# Reading an antibody interface with an Xre-family regulator

The starting design is an antibody Fv that sits against a largely helical, arginine-rich face of its target, an Xre-family transcriptional regulator from Burkholderiales.

Starting design: VH: QVQLVQSGAEVKKPGSSVKVSCKASGGSFSDYFISWVRQAPGQGLEYLGYILPGFDLRNYNEKFKGRVTITADKSTSTAYMELSSLRSEDTAVYYCARELGSFSPDEDNVQVWGQGTMVTVSS VL: DVVMTQSPLSLPVTLGQPASISCRSSQSLDNDDDDGTLNWFQQRPGQSPRRLIYKDSNRDSGVPDRFSGSGSGTDFTLKISRVEAEDVGVYYCMQTGHSPYTFGQGTKLEIK

Target: MTASTALAFEARHLPHEGVAERFGRTVRRLRQARGWSQELLAARAELNRTYMGEIERASAMPSLQTAAKLAQALEVPLAELIQRCEPQLG

Backbone model:
């Protein structure tokens, strides 16, 4: 297990995920459900492909404006994306 | 524990429609994909499509273009699959299944299947 | 559509011996996510299907460790290290890397 893998493993076992992790996971799963690559979603949202990867991996947290562009690209309400970011899991 | 209970067997004439229900109990209904798969007698499995109820996100196998509609009613935790313009080759057992949701980090979640609904199309 | 081709289609196995089922896709299942998109299902006689393996090699909860999945690209394998009587049934691979999702034609495992 590499140091990078060990850090990812430890993050998964924390009692609570951060908002960036929940947002990134939600975006990734919605994109995958559509059968889209990160490159395609990034293009639709007018985002850099590398930045798209960072958002999904939670190494960057987007602004509200960027989250809105993602919601529009995914054709889902922004409110539904944000709801899944809340720590009290609904 | 999560359970999926499907509506009962149906016998239909060619050209008609069928609507199969899939009621979920246990867990959050809105956060999980509900997929539909069918199996003709003595044959393999065929994927029809899915819905993610919280986003009303739907996807269909293009083979059934225009004939399949997948919906969900969050208030009753029930998903539906409607297949129109039925043909004899649509005779099959129709299954719903709950996939891993987009919000769970837990890779060990158990996929759950309904019991199947036999739809027979005959003249 | 991506065609999933399984071999063998019929697999008689002596109880306690290993079994191996191959699944080949007509297109690569590699993707940018570095996530597997190949799944394995078991259908025992008279029952609904049950997922065994997801994302190429991960066992679903409650699946015995004698089941293992491997492969990448276009070639995938399900292995059973020691076949037990309860393993009788039909096994399907399914890909989720391309729309629509497609299944292999099935492999019927029987005890000799």
């Amino acid at each position: 297990m590499t140091a990078s893998t060990a850090l990812a493993f430890e993050a998964r076992h924390l009692p609570h995920e951060g908002v960036a992790e929940r947002f990134g996971r939600t975006v990734r799963r919605l994109r995958q459900a559509r059968g889209w690559s990160q490159e395609l979603l990034a293009a639709r949202a007018e985002l850099n492909r590398t930045y798209m990867g960072e958002i999904e991996r939670a190494s960057a947290m987007p602004s509200l404006q960027t989250a809105a562009k993602l919601a529009q690209a995914l054709e889902v309400p922004l409110a539904e994306l944000i709801q899944r970011c809340e720590p009290q899991l609904g | 524990q999560v359970q999926l209970v499907q509506s009962g067997a149906e016998v239909k004439k060619p050209g008609s429609s069928v609507k199969v229900s899939c009621k979920a109990s246990g867990g959050s209904f809105s956060d999980y994909f509900i997929s539909w798969v069918r199996q003709a007698p003595g044959q393999g499995l065929e994927y029809l499509g899915y819905i993610l109820p919280g986003f009303d996100l739907r996807n269909y196998n293009e083979k059934f273009k225009g004939r399949v509609t997948i919906t969900a009613d969050k208030s009753t935790s029930t998903a539906y699959m409607e297949l129109s313009s039925l043909r004899s080759e649509d005779t099959a057992v129709y299954y719903c299944a709950r996939e891993l949701g987009s919000f769970s980090p837990d890779e060990d979640n158990v996929q759950v299947w309904g019991q199947g609904t036999m739809v027979t199309v005959s003249s | 559509d991506v065609v999933m081709t399984q071999s063998p289609l019929s697999l008689p196995v002596t109880l306690g011996q290993p079994a191996s089922i191959s699944c080949r896709s007509s297109q690569s299942l590699d993707n940018d996510d570095d996530d597997g998109t190949l799944n394995w299902f078991q259908q025992r006689p008279g029952q609904s299907p049950r997922r065994l393996i997801y994302k190429d090699s991960n066992r679903d909860s409650g699946v015995p460790d004698r089941f293992s999945g491997s492969g990448s690209g276009t070639d995938f394998t399900l292995k059973i290290s020691r076949v037990e009587a309860e393993d009788v049934g039909v096994y399907y691979c399914m890909q989720t890397g391309h729309s629509p999702y497609t299944f292999g034609q099935g492999t019927k495992l029987e005890i000799k």

Binder residues carry H: (heavy chain) or L: (light chain), and target residues have no prefix. Numbering is sequential along each chain.

In the heavy chain, H:Phe33 and H:Tyr50 rest on Ala33, H:Phe55 lies against a patch around Leu30 and Val76, and CDR-H3 runs along Arg25, Thr26 and Arg29. H:Asp31 pairs with Arg84, while aspartates in CDR-L1 meet Arg28, Arg31 and Arg49. All structures and binding changes here are computed predictions, not experimental observations.

Each variant is compared with the baseline, the best design up to that point.

## 1. H:Phe103→Met

Q: True or false: H:Phe103→Met would boost affinity for the target.

A: False; predicted affinity stays about level. In CDR-H3, phenylalanine contacts Thr26 and Arg84, and its backbone hydrogen-bonds to Arg25. Methionine keeps only Thr26, and the pose shifts. A flexible hydrophobic side chain seems an adequate substitute, but the baseline keeps phenylalanine.

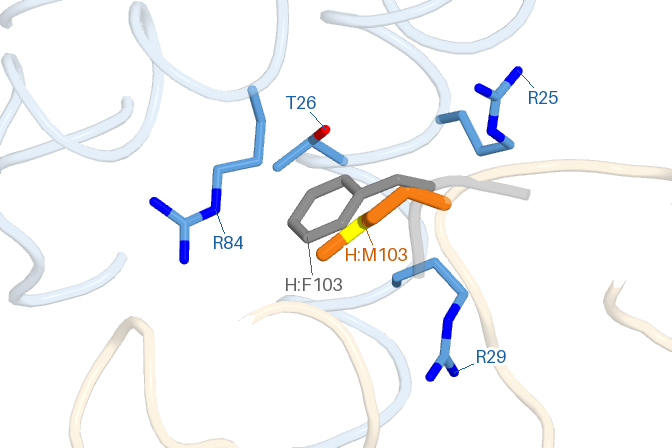
H:Phe103→Met, with the old side chain (gray) overlaid on the pose of the new (orange), beside target residues Arg25, Thr26 and Arg84 (blue). Only one of the repeated predictions is pictured each time, with dashes for its possible hydrogen bonds; some don't hold up in repeat predictions, and the text doesn't count them.

## 2. H:Phe103→Tyr

Q: Is H:Phe103→Tyr bad news for binding?

A: Yes, predicted binding suffers. Tyrosine adds a hydroxyl to the ring that lay against Thr26 and Arg84. Since methionine is tolerated, the polar group may be unwelcome, but this variant cannot be placed reliably on the target, so the cause is uncertain. Phenylalanine stays.

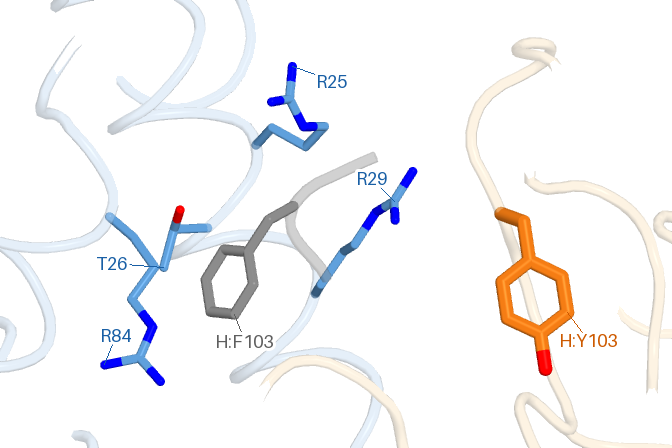
H:Phe103→Tyr overlaid on the baseline pose, near Arg25, Thr26 and Arg84.

## 3. H:Ser102→Leu

Q: What happens to binding in the H:Ser102→Leu variant?

A: It is predicted to go up. Serine in CDR-H3 offers a backbone hydrogen bond to Arg29, whereas leucine settles against Thr26 and Leu30. The pose shifts: H:Phe55 leaves Leu30, but H:Asp31 gains packing with Arg84, H:Leu57 with Ala33 and H:Leu100 with Arg29. Covering more nonpolar surface probably accounts for the gain. This becomes the baseline.

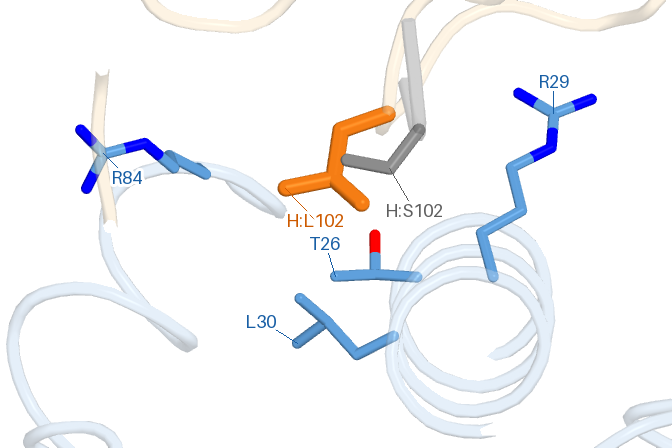
H:Ser102→Leu beside Thr26, Arg29 and Leu30.

## 4. L:Asp33→Leu

Q: Does L:Asp33→Leu make the binder less effective?

A: Yes, far less effective, by prediction. This CDR-L1 aspartate forms a salt bridge with Arg31, a hydrogen bond to Gln32 and another from its backbone to Arg28. Leucine merely leans on Arg28. Those polar links apparently outweigh any repulsion between the aspartate and nearby Glu56, and the mutation is dropped.

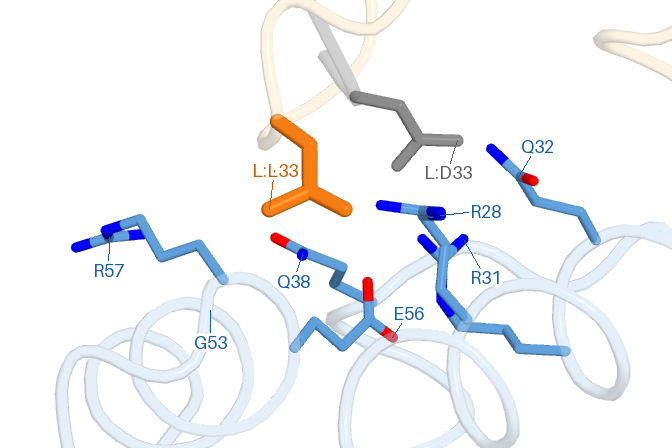
L:Asp33→Leu with Arg28, Arg31, Gln32 and Glu56.

## 5. L:Asp33→Arg

Q: True or false: L:Asp33→Arg would raise affinity.

A: False; computed affinity goes down. Reversing the charge gives up the links to Arg28, Arg31 and Gln32 for a glancing contact with Glu39. Neighboring L:Asp34 picks up a salt bridge with Arg28, which may soften the loss. The baseline is unchanged.

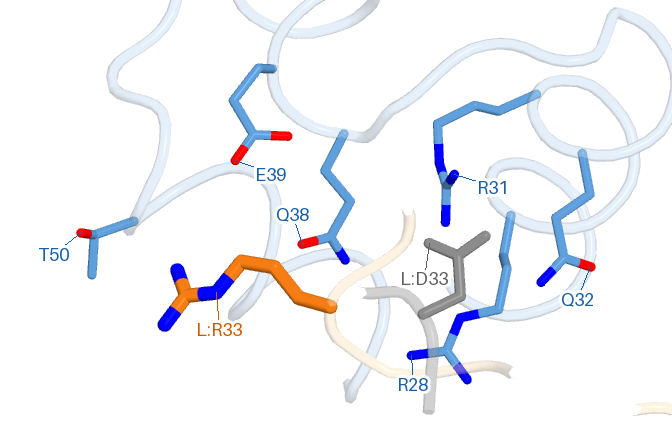
L:Asp33→Arg among Arg28, Arg31, Gln32 and Glu39.

## 6. L:Asp33→Trp

Q: Does L:Asp33→Trp spell trouble for binding?

A: Yes, modelled binding weakens. Tryptophan trades the aspartate's polar links for packing against Ser37, Gln38 and Arg49. L:Asp34 takes over Arg31 and Gln32, while H:Phe55 gains Pro77 and loses Arg84. Aliphatic, basic and aromatic replacements all fall short, suggesting that the carboxylate itself matters here. Aspartate stays.

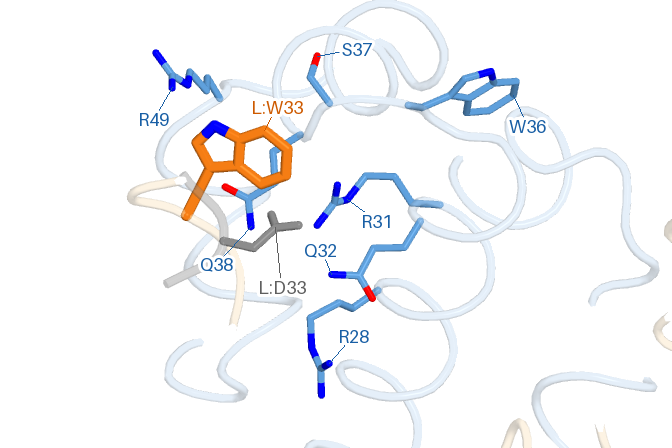
L:Asp33→Trp with Arg31, Gln32, Ser37, Gln38 and Arg49.

## 7. H:Leu57→Ile

Q: How does binding respond to H:Leu57→Ile?

A: It is expected to rise. Both isomers touch Ala33 and Arg34 from CDR-H2, so their own contacts do not explain the difference. Branching closer to the backbone may adjust the wider fit: H:Phe55 regains Leu30, H:Phe103 reaches Arg22, and L:Asp32 forms a salt bridge with Arg49. Isoleucine is carried forward.

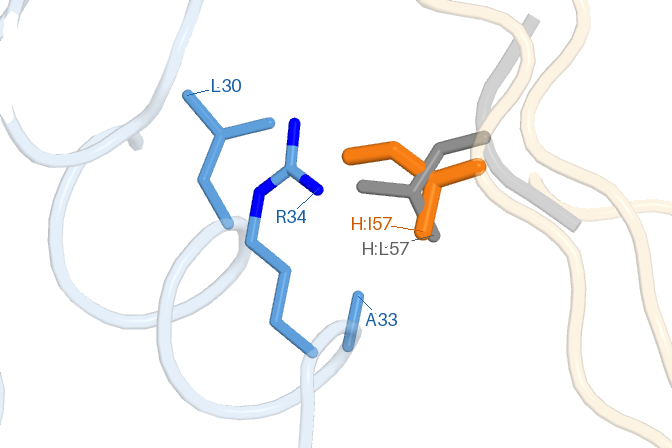
H:Leu57→Ile next to Leu30, Ala33 and Arg34.

## 8. H:Gly101→Phe

Q: Does H:Gly101→Phe leave the binder less able to hold the target?

A: No; it is predicted to bind about equally well. The CDR-H3 backbone keeps its hydrogen bond to Arg29, and the ring adds packing with Thr26, Arg29 and Leu30. Other contacts appear nearby, but H:Leu100 loses Arg29 and H:Leu102 loses Thr26. The ring may mostly cover surface already in use. Glycine is retained.

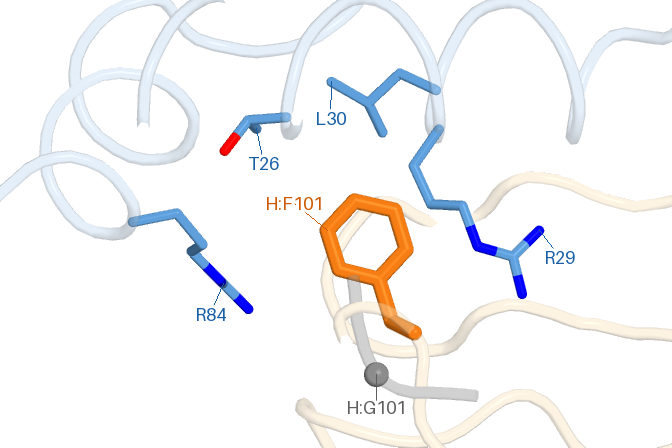
H:Gly101→Phe beside Thr26, Arg29 and Leu30.

## 9. H:Pro105→Tyr

Q: True or false: H:Pro105→Tyr would strengthen binding.

A: False; predicted affinity falls sharply. Tyrosine preserves proline's packing with Glu17 and Arg25 and even hydrogen-bonds to Glu17. Elsewhere in CDR-H3, the H:Leu102 backbone gains a bond to Arg29, but H:Ser104 loses its bond to Arg25 and H:Phe103 leaves Arg22. Proline restricts the backbone and may hold the loop in a useful shape. It stays.

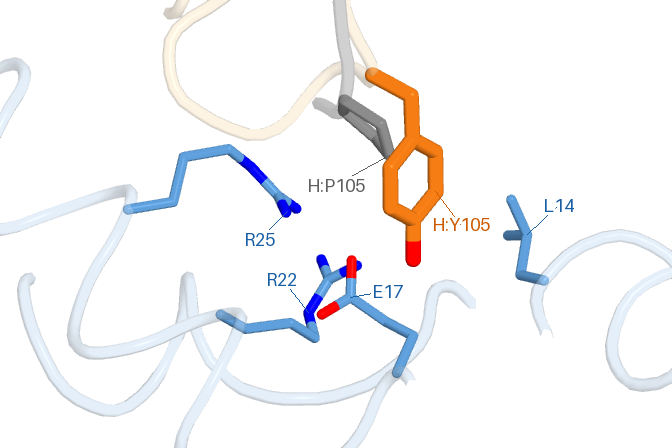
H:Pro105→Tyr near Glu17, Arg22 and Arg25.

## 10. L:Ser99→Arg

Q: Is L:Ser99→Arg bad news for binding?

A: No, good news: predicted binding rises. Serine in CDR-L3 makes no lasting contact, whereas arginine reaches the backbone of Gln32 and Ala33. Carbonyl oxygens at a helix end are often free to accept hydrogen bonds, which may explain why arginine suits this spot on a positively charged face. Although L:Asp32 loses its salt bridge with Arg49, this becomes the baseline.

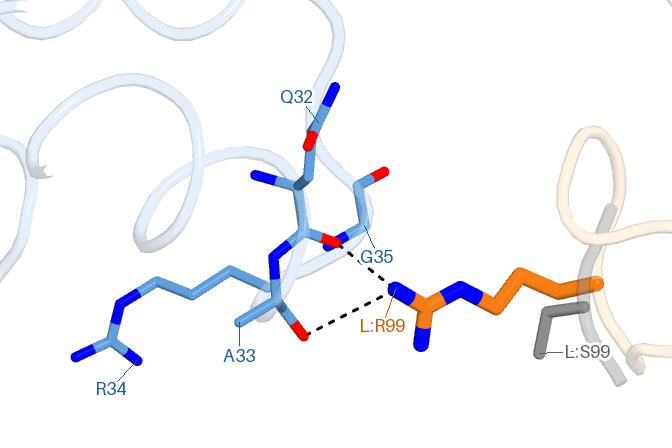
L:Ser99→Arg with Gln32, Ala33, Arg34 and Gly35.

## 11. H:Pro105→Gly

Q: What happens to binding with H:Pro105→Gly?

A: It is predicted to drop steeply. Proline rests on Arg25, while glycine only grazes Arg25 and Arg29, and H:Phe103 exchanges Arg22 for Thr26. With both tyrosine and glycine faring so poorly, proline's rigidity looks more important than side-chain size. The baseline keeps it.

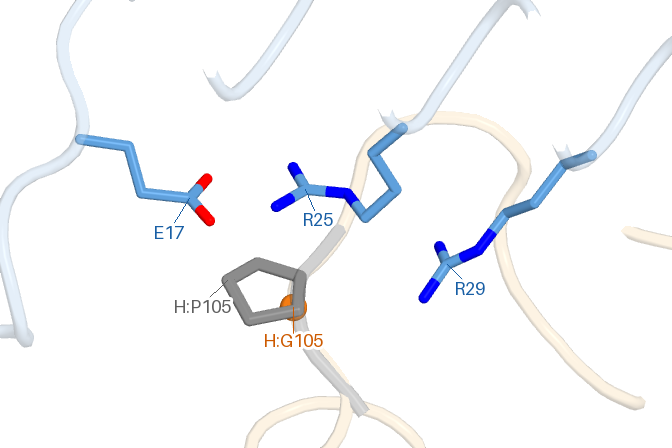
H:Pro105→Gly near Glu17, Arg25 and Arg29.

## 12. H:Leu52→Val

Q: Does H:Leu52→Val render the binder less effective?

A: Yes, its modelled binding is weaker. In CDR-H2, leucine just brushes Leu30, and the shorter valine just brushes Ala33. The cost may be indirect: H:Leu102 loses Thr26, H:Phe103 moves from Arg22 to Thr26, and L:Arg99 loses its bond to Ala33. Leucine, which may support the surrounding loops, remains.

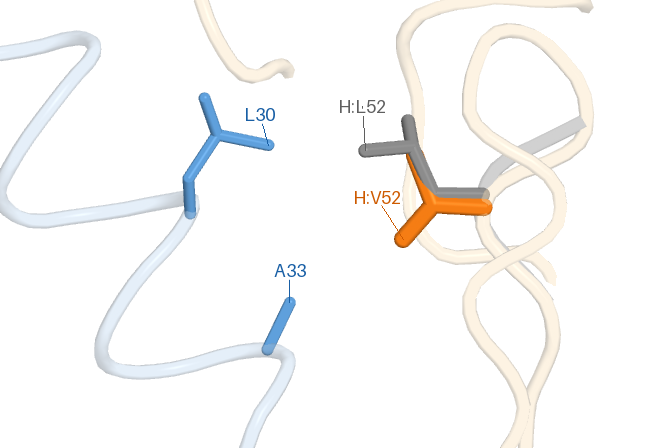
H:Leu52→Val beside Leu30 and Ala33.

## 13. H:Phe33→Trp

Q: True or false: H:Phe33→Trp would improve affinity.

A: False; computed affinity declines. The larger CDR-H1 ring keeps Ala33 and adds Arg29, but H:Asp31 no longer packs against Arg84, nor H:Phe103 against Arg22. The extra bulk may disturb the fit elsewhere, and phenylalanine is kept.

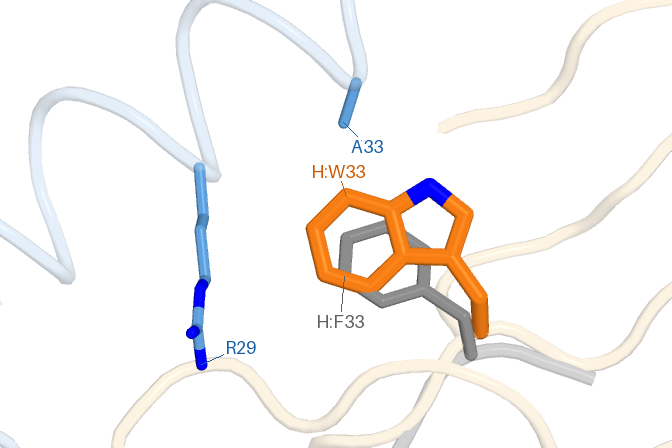
H:Phe33→Trp with Arg29 and Ala33.

## 14. H:Phe55→Gly

Q: Is H:Phe55→Gly a setback for binding?

A: Yes, predicted binding suffers badly. This CDR-H2 ring lies across Leu30, Val76, Glu80 and Arg84, and glycine holds on to none of them. Removing it probably uncovers a hydrophobic patch, a loss that small adjustments elsewhere do not offset. The baseline stands.

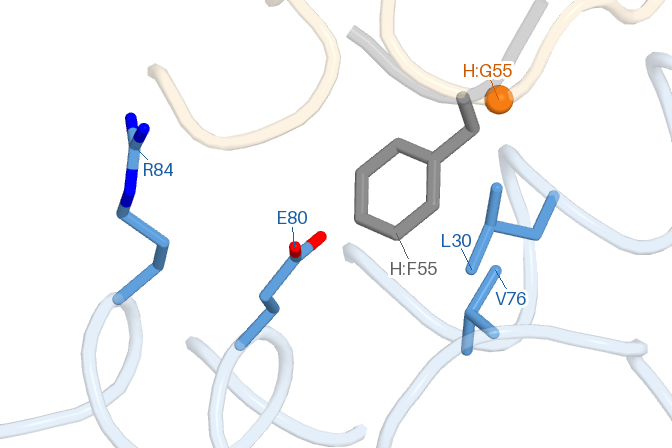
H:Phe55→Gly among Leu30, Val76, Glu80 and Arg84.

## 15. H:Asp106→Ser

Q: What becomes of binding in the H:Asp106→Ser variant?

A: It is expected to go down. Aspartate in CDR-H3 forms a salt bridge with Arg29, which neutral serine scarcely reaches. H:Ser104 also loses its backbone bond to Arg25, and H:Phe103 its contact with Arg22, so the charge pair may help anchor the loop. Aspartate stays.

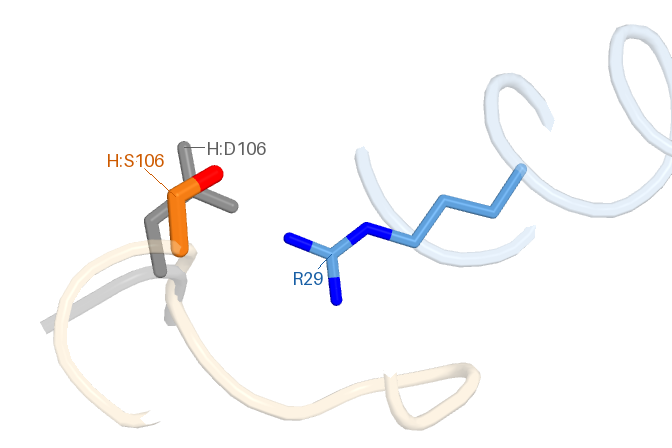
H:Asp106→Ser beside Arg29.

## What the target asks of a binder

The best design combines H:Ser102→Leu, H:Leu57→Ile and L:Ser99→Arg, and is predicted to bind far better than the start.

Final design: VH: QVQLVQSGAEVKKPGSSVKVSCKASGGSFSDYFISWVRQAPGQGLEYLGYILPGFDIRNYNEKFKGRVTITADKSTSTAYMELSSLRSEDTAVYYCARELGLFSPDEDNVQVWGQGTMVTVSS VL: DVVMTQSPLSLPVTLGQPASISCRSSQSLDNDDDDGTLNWFQQRPGQSPRRLIYKDSNRDSGVPDRFSGSGSGTDFTLKISRVEAEDVGVYYCMQTGHRPYTFGQGTKLEIK

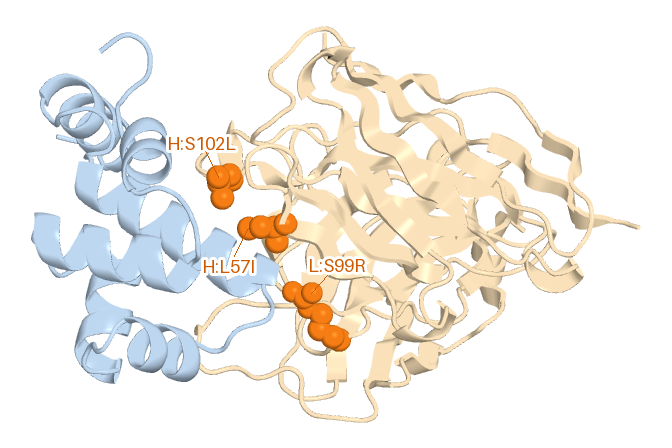
The final complex, with the target pale blue, the binder pale orange and the side chains that differ from the start as orange spheres.

The predictions favor hydrophobic cover over the target's helices: H:Phe55 on Leu30 and Val76, H:Leu102 on Thr26 and Leu30, and H:Ile57 on Ala33 and Arg34. They prefer leucine to valine at H:52 and phenylalanine to tryptophan at H:33. At H:103, phenylalanine and methionine both fare better than tyrosine.

Around that core, they favor well-placed polar groups: H:Asp106 facing Arg29, L:Asp33 facing Arg31 and Gln32, and L:Arg99 reaching the backbone at the helix end. Proline is strongly preferred at H:105, probably to shape CDR-H3.

The changes to avoid, on these predictions, are replacing that proline, stripping the ring from H:55 and giving up either of those aspartates. Added bulk deserves caution too, since a side chain can gain contacts while its neighbors lose theirs.